User: The target is an HTH cro/C1-type domain-containing protein from unclassified Bradyrhizobium.
Target sequence: MNKVQRIKSPSGEDMVVLSAADYERLVEAAEDQRDSEIAERSRKAIERGEIETLTSAEAKELLATKSPLAFWRNKRGLTQGALSKASGVAQGFISEIEAGNKPGTAATLKKLATVLKLTVDDLI
Starting 63-residue minibinder: SERFPFQASREEVRIMRRRLRKVQKKHPGLDFEDAVLKVLKAVYGSSPEWEEIERELREVLRQ

Structure prediction before any mutation:
């Protein structure tokens, strides 16, 4: 990205025109920087014993699974029935989410995440 | 210091899952192990210890 075209906005702000490819490269570079910073903070928190960790085998399993819900439910030691009772989500819905047949609404995933001591982002 | 992938936080795994979805969409023919290595190189590839991390990772991923 060696040259950018500059224009003025209606309010007089300086603006630039980028190709879609250059824009996507900039966005990806920013994401890489942010991800690396988060990973570094996580490693320091792990070294200090401050956060929950996964073994390499567990991380591999979670990366490969189609159902993070099933992974985390099992890691917390809950059956589908126990999770249903604790969360108020029907067991049939839990089964369908774990099978990949339904994505689950944000509200449903929040109920499940709360019981599992997770965030919704852990379940997607 | 100890390096991923021996211990991972939930946040690290969330990052890896998100990036893995992007890699698999862009490269649908890439096998899972190579897709995971591509993601890990993007996040950890600047580490001075990357070559050792990669070797250990390949062992874990193929078990």
């Amino acid at each position: 990205m060696n040259k950018v075209q500059r224009i003025k906005s209606p309010s007089g702000e300086d603006m630039v025109v980028l190709s879609a490819a250059d824009y996507e490269r900039l966005v990806e570079a920013a994401e890489d920087q942010r991800d690396s910073e988060i990973a570094e903070r996580s490693r320091k928190a792990i070294e200090r014993g401050e956060i929950e960790t996964l073994t390499s085998a567990e991380a591999k399993e979670l990366l490969a699974t189609k159902s993070p819900l099933a992974f985390w439910r099992n890691k917390r030691g809950l059956t589908q029935g126990a999770l249903s009772k604790a969360s108020g989500v029907a067991q049939g819905f839990i089964s369908e989410i774990e099978a990949g047949n339904k994505p689950g609404t944000a509200a449903t995933l929040k109920k499940l995440a709360t019981v599992l001591k997770l965030t919704v982002d852990d379940l997607i | 210091s100890e390096r991923f992938p021996f211990q991972a936080s939930r946040e690290e795994v969330r990052i890896m899952r998100r990036r893995l979805r992007k890699v698999q969409k862009k490269h649908p023919g890439l096998d899972f192990e190579d897709a995971v290595l591509k993601v890990l190189k993007a996040v950890y590839g600047s580490s001075p210890e990357w070559e050792e991390i990669e070797r250990e990772l390949r062992e874990v991923l193929r078990q």
Every structure and outcome discussed here is computed by a prediction model; none is measured in an assay. I wonder if you could help me understand the effect of F6V, R18Y and R19G together on how well the binder recognises the target.

Model: Predicted recognition suffers, so the starting design remains the current lead. F6 sits in the binder's N-terminal loop, and V6 keeps its backbone hydrogen bonds to the target's S56. R18 and R19, on helix 1, form salt bridges with the target's acidic residues: R18 with D35, R19 with D32 and D35. Y18 and G19 make no steady contact. Losing two positive charges beside acids probably hurts, though the three substitutions can't be separated.

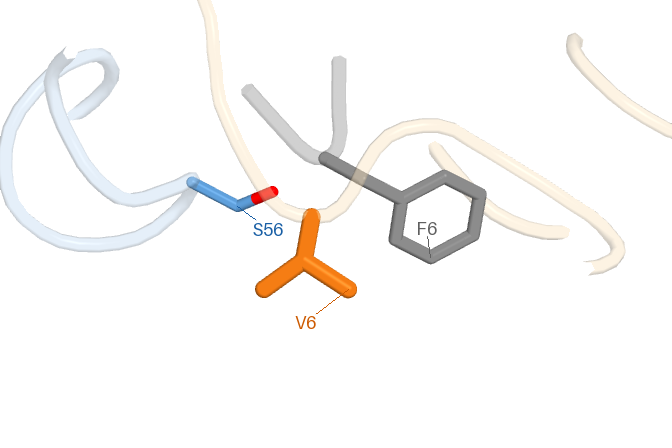
Close-up of F6V near the target's S56, with the old side chain gray, the new one orange and the target blue. Here and below, any dashes link polar atoms that lie close in one sampled model; only those that persist from model to model count as bonds in the text.

User: Would swapping the current lead for the E12D, R19K, S47L variant improve our hit against the target?

Model: Yes, a predicted improvement, and this variant becomes the current lead. On helix 1, E12 packs against the target's A39 and S42; D12 instead hydrogen-bonds to S42 and forms a salt bridge with R43. K19 keeps the salt bridges to D32 and D35, since it is still positively charged. In the loop after helix 2, S47 touches nothing steadily, while L47 packs against R43. New contacts at 12 and 47 may both help, but the candidate doesn't say which substitution matters most.

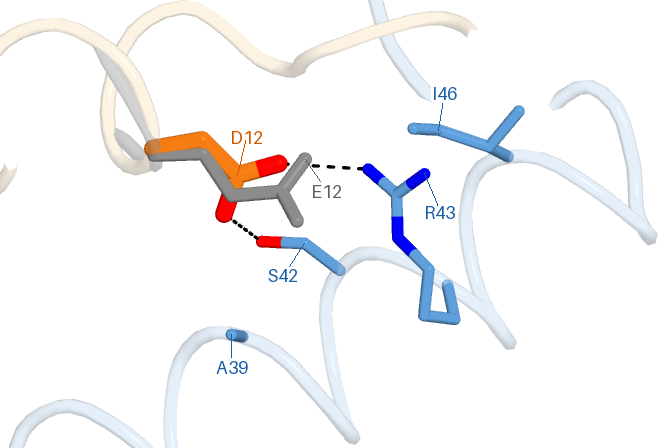
Close-up of E12D with the target's A39, S42, R43 and I46.

User: Suppose someone swapped in R10W and E11D. Would that be an upgrade for binding?

Model: No, a large predicted downgrade; the lead stays. R10, at the start of helix 1, has salt bridges with the target's E52 and D122, packs on W72 and L118, and hydrogen-bonds to the backbone of K117. W10 still packs on W72 and L118, and adds L54, but it has no charge to offer the two acids, which is a likely cost. Next door, E11 packs on I38, and the shorter D11 loses that contact. Either change could contribute.

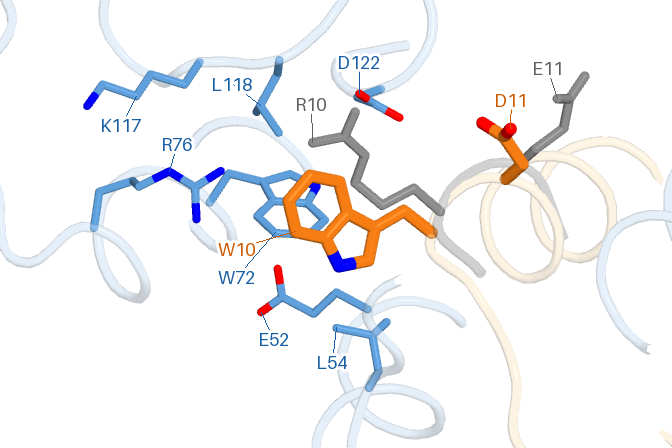
Close-up of R10W and E11D with the target's E52, L54, W72, R76, K117, L118 and D122.

User: Should A8S go into the affinity-maturation round?

Model: No; it is predicted to weaken binding, and the lead is unchanged. Position 8 is in the N-terminal loop, where A8 bonds backbone to backbone with the target's L54. S8 keeps that bond and its side chain finds no partner. The model also loses packing by the binder's M16, L47 and V60, all some way along the chain. The local contacts don't explain why so small a substitution should do this.

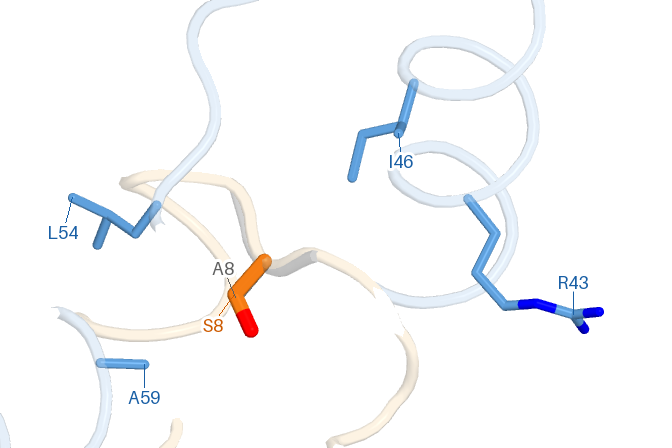
Close-up of A8S with the target's R43, I46, L54 and A59.

User: Is the Q7V, R10A, R18H variant going to bind the target worse?

Model: Yes, worse by prediction, so the lead holds. In the loop, Q7 hydrogen-bonds to the target's T53 and, through its backbone, to R43; V7 only packs on T53. A10 keeps a contact with W72 but gives up the salt bridges to E52 and D122, and H18 no longer pairs with D35. The shared thread is probably lost charge pairing against acidic residues, though three changes arrive at once.

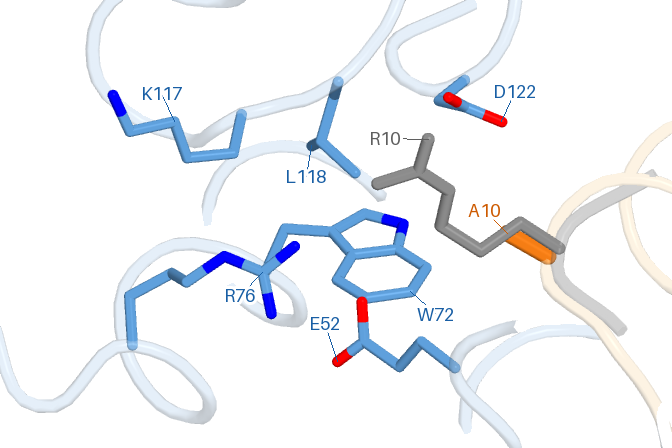
Close-up of R10A with the target's E52, W72, R76, K117, L118 and D122.

User: I wonder if you could help me understand the effect of F32W on how well the binder recognises the target.

Model: Recognition is predicted to suffer, and the lead stays put. F32, on helix 2, packs against the target's L63 and A64. W32 keeps both and adds K60, so its own contacts look no poorer. Elsewhere, Q7 loses its hydrogen bond to T53, and L47 and V60 lose their packing on R43 and S56. Perhaps the larger ring fits less comfortably here, but the contacts don't settle it.

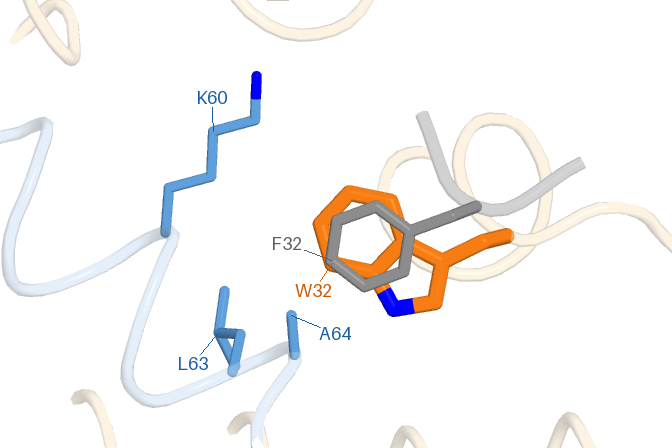
Close-up of F32W with the target's K60, L63 and A64.

User: Would swapping the current lead for the F6Y, R10E variant improve our hit against the target?

Model: No, a predicted setback; the lead is kept. F6 packs on the target's R43 and its backbone hydrogen-bonds to S56, whereas Y6 has no steady contact. E10 still lies against W72 and L118, but it reverses the charge: the salt bridges to E52 and D122 go, and a negative side chain now sits close to D122. That repulsion is a plausible cause, with the loss at position 6 as another.

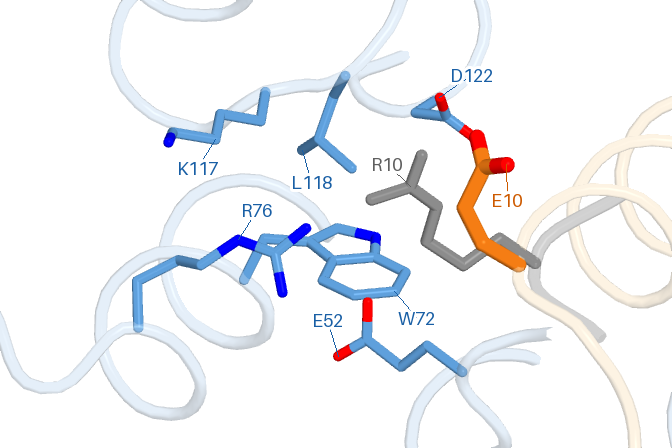
Close-up of R10E with the target's E52, W72, R76, K117, L118 and D122.

User: Suppose someone swapped in R17W and L20Y. Would that be an upgrade for binding?

Model: No, the prediction is a steep downgrade, and the lead survives. On helix 1, R17 hydrogen-bonds to the backbone of the target's L62 and T65 and packs on L63 and P68. W17 keeps only L63. L20 also packs on L63, and Y20 loses it. Tryptophan is a poor stand-in for arginine's several hydrogen bonds, which may explain part of the drop; the share due to L20Y is unknown.

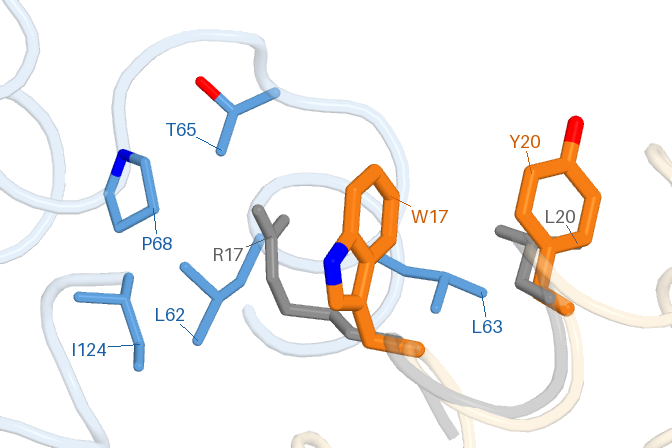
Close-up of R17W and L20Y with the target's L62, L63, T65, P68 and I124.

User: Should R14L and V43T go into the affinity-maturation round?

Model: No; together they are predicted to undermine binding badly, so the lead remains. R14, on helix 1, packs on the target's D121 and D122 and forms a salt bridge with D122. L14 merely packs on D121, and an uncharged side chain beside two acids is a likely weakness. On helix 2, V43 and T43 alike make only slight contact with D35, S36 and A39, so the contacts give little reason to blame V43T.

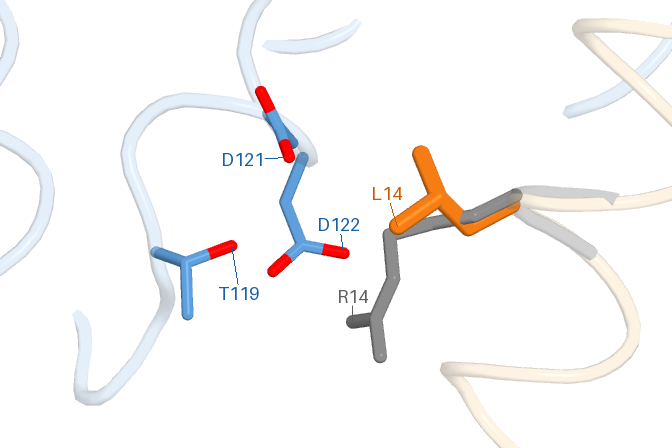
Close-up of R14L with the target's T119, D121 and D122.

User: Is the R10K, R14E, M16S variant going to bind the target worse?

Model: Yes, much worse by prediction, and the lead doesn't change. All three positions are on helix 1. K10 keeps a salt bridge with the target's D122 but loses the one with E52 and the hydrogen bond to K117's backbone. E14 puts a negative charge close to D121. M16 packs on L63, which the small, polar S16 hardly reaches. The charge reversal at 14 looks the most awkward, but nothing here isolates it.

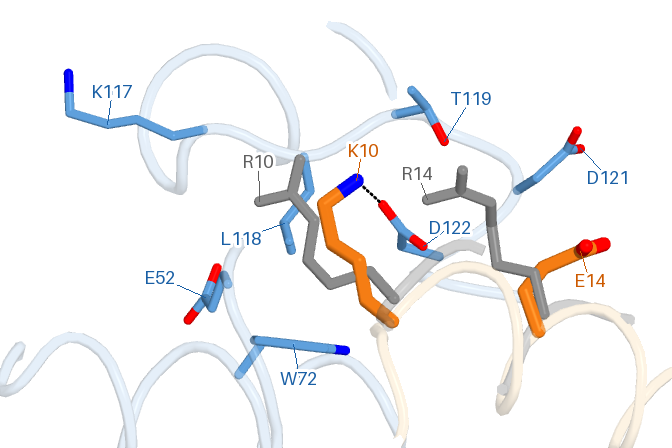
Close-up of R10K and R14E with the target's E52, W72, K117, L118, T119, D121 and D122.

User: I wonder if you could help me understand the effect of F6E, R17Q and L47T on how well the binder recognises the target.

Model: Recognition is predicted to suffer heavily; the lead stands. E6 keeps backbone hydrogen bonding to the target's S56 but not F6's packing on R43. Q17 swaps R17's hydrogen bonds and packing for a slight brush with L62 and L63, and T47 no longer reaches R43. Shorter or more polar side chains give up contact at all three positions, a reasonable but shared explanation.

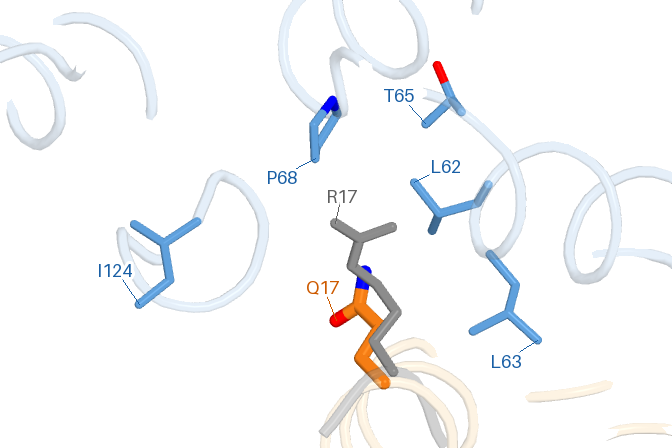
Close-up of R17Q with the target's L62, L63, T65, P68 and I124.

User: Would swapping the current lead for the E11Q, K26L, S46R variant improve our hit against the target?

Model: No, it's a lateral change by prediction, and the existing lead is retained. Q11 still packs on the target's I38, as E11 does. K26, late in helix 1, only grazes E28, and L26 touches nothing steadily. In the loop after helix 2, S46 has no steady contact and R46 gains just a light one with Q33 and S36. Little changes at the interface, which fits the flat result.

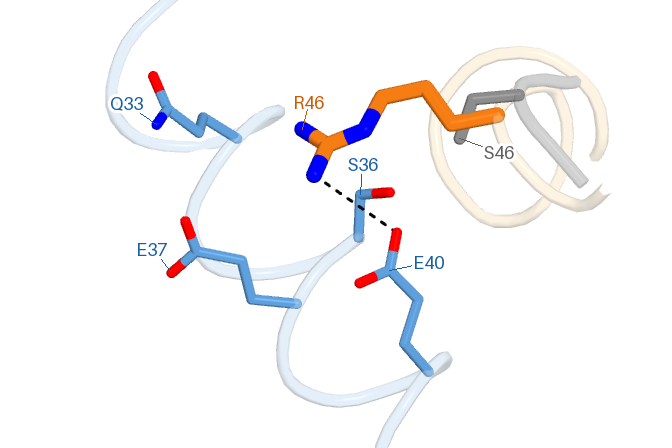
Close-up of S46R with the target's Q33, S36, E37 and E40.

User: Suppose someone swapped in R10K, R17L and L47Y. Would that be an upgrade for binding?

Model: No, a predicted downgrade, leaving the lead in place. K10 again holds the target's D122 while losing E52 and K117's backbone. L17 packs on L63 but, being nonpolar, cannot replace R17's hydrogen bonds to the backbone of L62 and T65. Y47 still packs on R43, as L47 does. The losses at 10 and 17 are the likelier culprits, without proof of either.

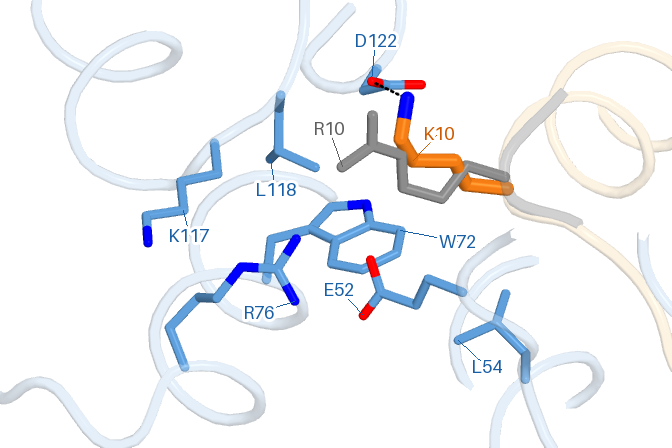
Close-up of R10K with the target's E52, L54, W72, R76, K117, L118 and D122.

User: Should A8V, S9R and L61S go into the affinity-maturation round?

Model: No; the set is predicted to undermine binding severely, and the lead is untouched. V8 keeps the backbone bond to the target's L54 and adds packing on A59. R9 trades S9's hydrogen bond to S42 for packing on S42 and I46. On helix 3, L61 packs on K60, while S61 hydrogen-bonds to it instead. R18's salt bridge with D35 also disappears, a probable cost, but the contacts don't account for so large a drop.

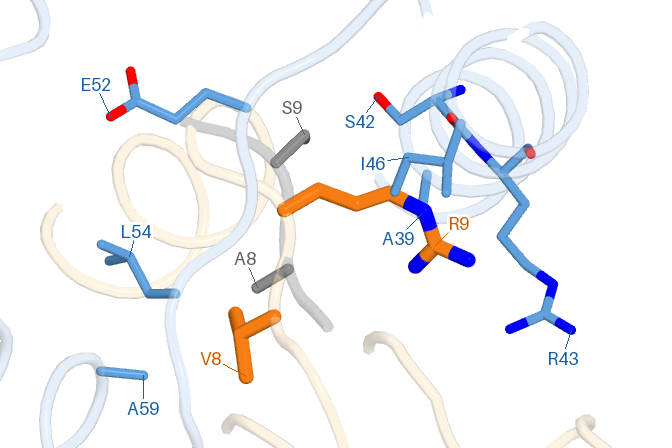
Close-up of S9R and A8V with the target's A39, S42, R43, I46, E52, L54 and A59.

User: Is the Y44F variant going to bind the target worse?

Model: No, better by prediction, and it becomes the current lead. Y44 is on helix 2, packed on the target's A39, and F44 keeps that contact. The tyrosine's hydroxyl has no listed partner, so dropping a polar group beside a nonpolar alanine may be what helps. This substitution is alone, so the gain belongs to it.

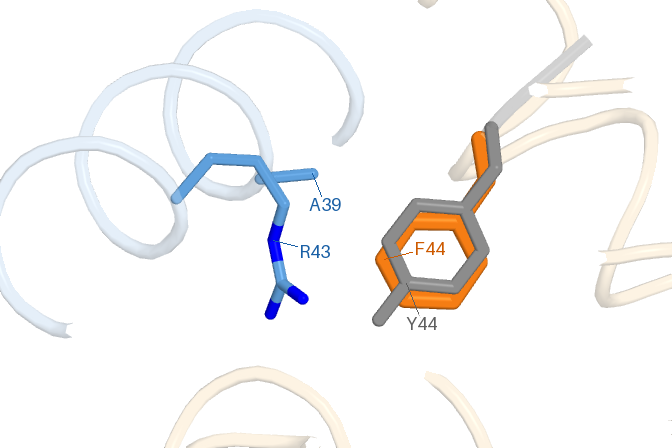
Close-up of Y44F with the target's A39 and R43.

User: I wonder if you could help me understand the effect of Q7K and A8W on how well the binder recognises the target.

Model: Predicted recognition improves, and the pair is carried forward as the current lead. K7 keeps Q7's backbone hydrogen bond to the target's R43 and its packing on I46 and T53, but loses the side-chain hydrogen bond to T53. W8 retains the backbone bond to L54 and adds packing on L54, S56 and A59, plus a hydrogen bond to S56. The large aromatic surface gained at 8 is a likely contributor, though Q7K comes with it.

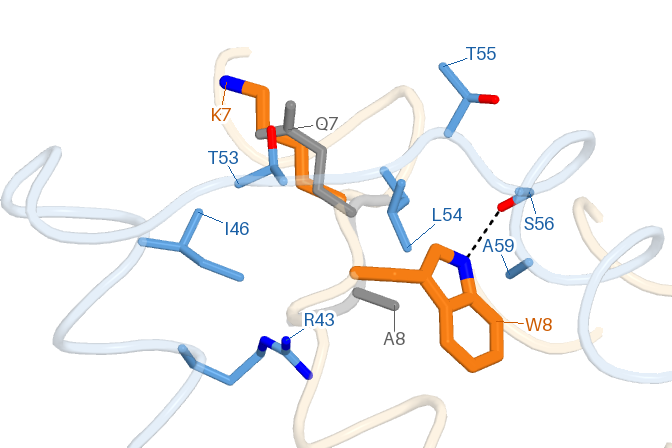
Close-up of A8W and Q7K with the target's R43, I46, T53, L54, T55, S56 and A59.

User: Would swapping the current lead for the R17K variant improve our hit against the target?

Model: No, it's predicted to be a lateral change, so R17 stays. R17 hydrogen-bonds to the backbone of the target's L62, T65 and I124 and packs on L63 and P68. K17 keeps the bond to I124 and the packing on L63. Perhaps a long, positively charged side chain with those two contacts is enough.

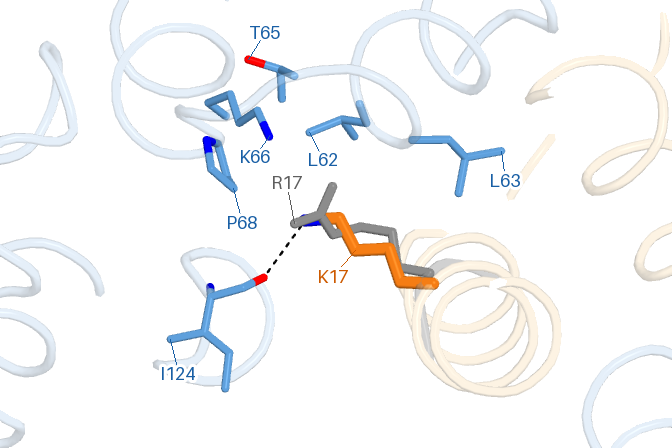
Close-up of R17K with the target's L62, L63, T65, K66, P68 and I124.

User: Which design comes out on top, and how does it compare with the start?

Model: The lead carrying E12D, R19K, S47L, Y44F, Q7K and A8W is the overall best, predicted to be far better than the starting design.
Final sequence: SERFPFKWSREDVRIMRRKLRKVQKKHPGLDFEDAVLKVLKAVFGSLPEWEEIERELREVLRQ

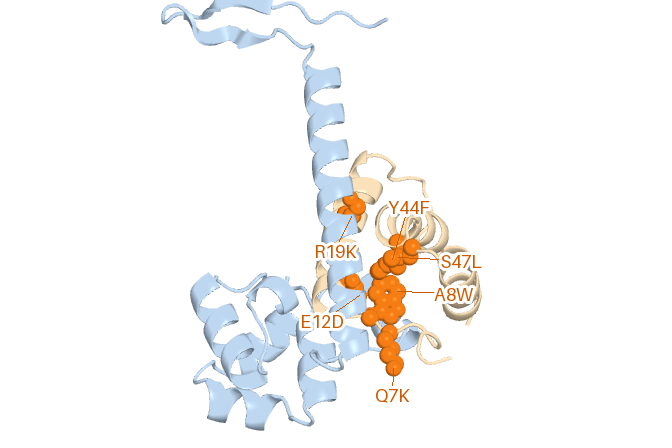
The whole final complex, target pale blue and binder pale orange, with side chains that differ from the start as orange spheres.

User: So what does this target want from a binder?

Model: The predictions favor a helix 1 rich in positive charge. R10 faces the target's E52 and D122, R14 faces D121 and D122, and R18 and K19 face D32 and D35. Arginine looks best at 10: tryptophan, alanine, glutamate and lysine there all sit in losing sets, though always with partners. Avoid neutral or negative side chains at 14, with the same caution. Position 19 accepts lysine. At 17, lysine alone is about as good as arginine, while tryptophan, glutamine and leucine appear only in losing combinations.

Nonpolar side chains suit other spots. M16, L20 and F32 pack on the target's L63; keep phenylalanine at 32, since tryptophan alone is predicted to be worse. Phenylalanine beats tyrosine at 44, beside A39. At 8, tryptophan arrives with a gain and serine alone with a loss, while valine falls within a losing set, so simply adding bulk is no guarantee. Keep F6 too, though its replacements were never tested alone.

Near the target's R43, D12 offers a matching negative charge and L47 offers packing; both come from one winning set, so their separate worth is open. E11 can probably become glutamine, which still packs on I38, but aspartate loses that contact.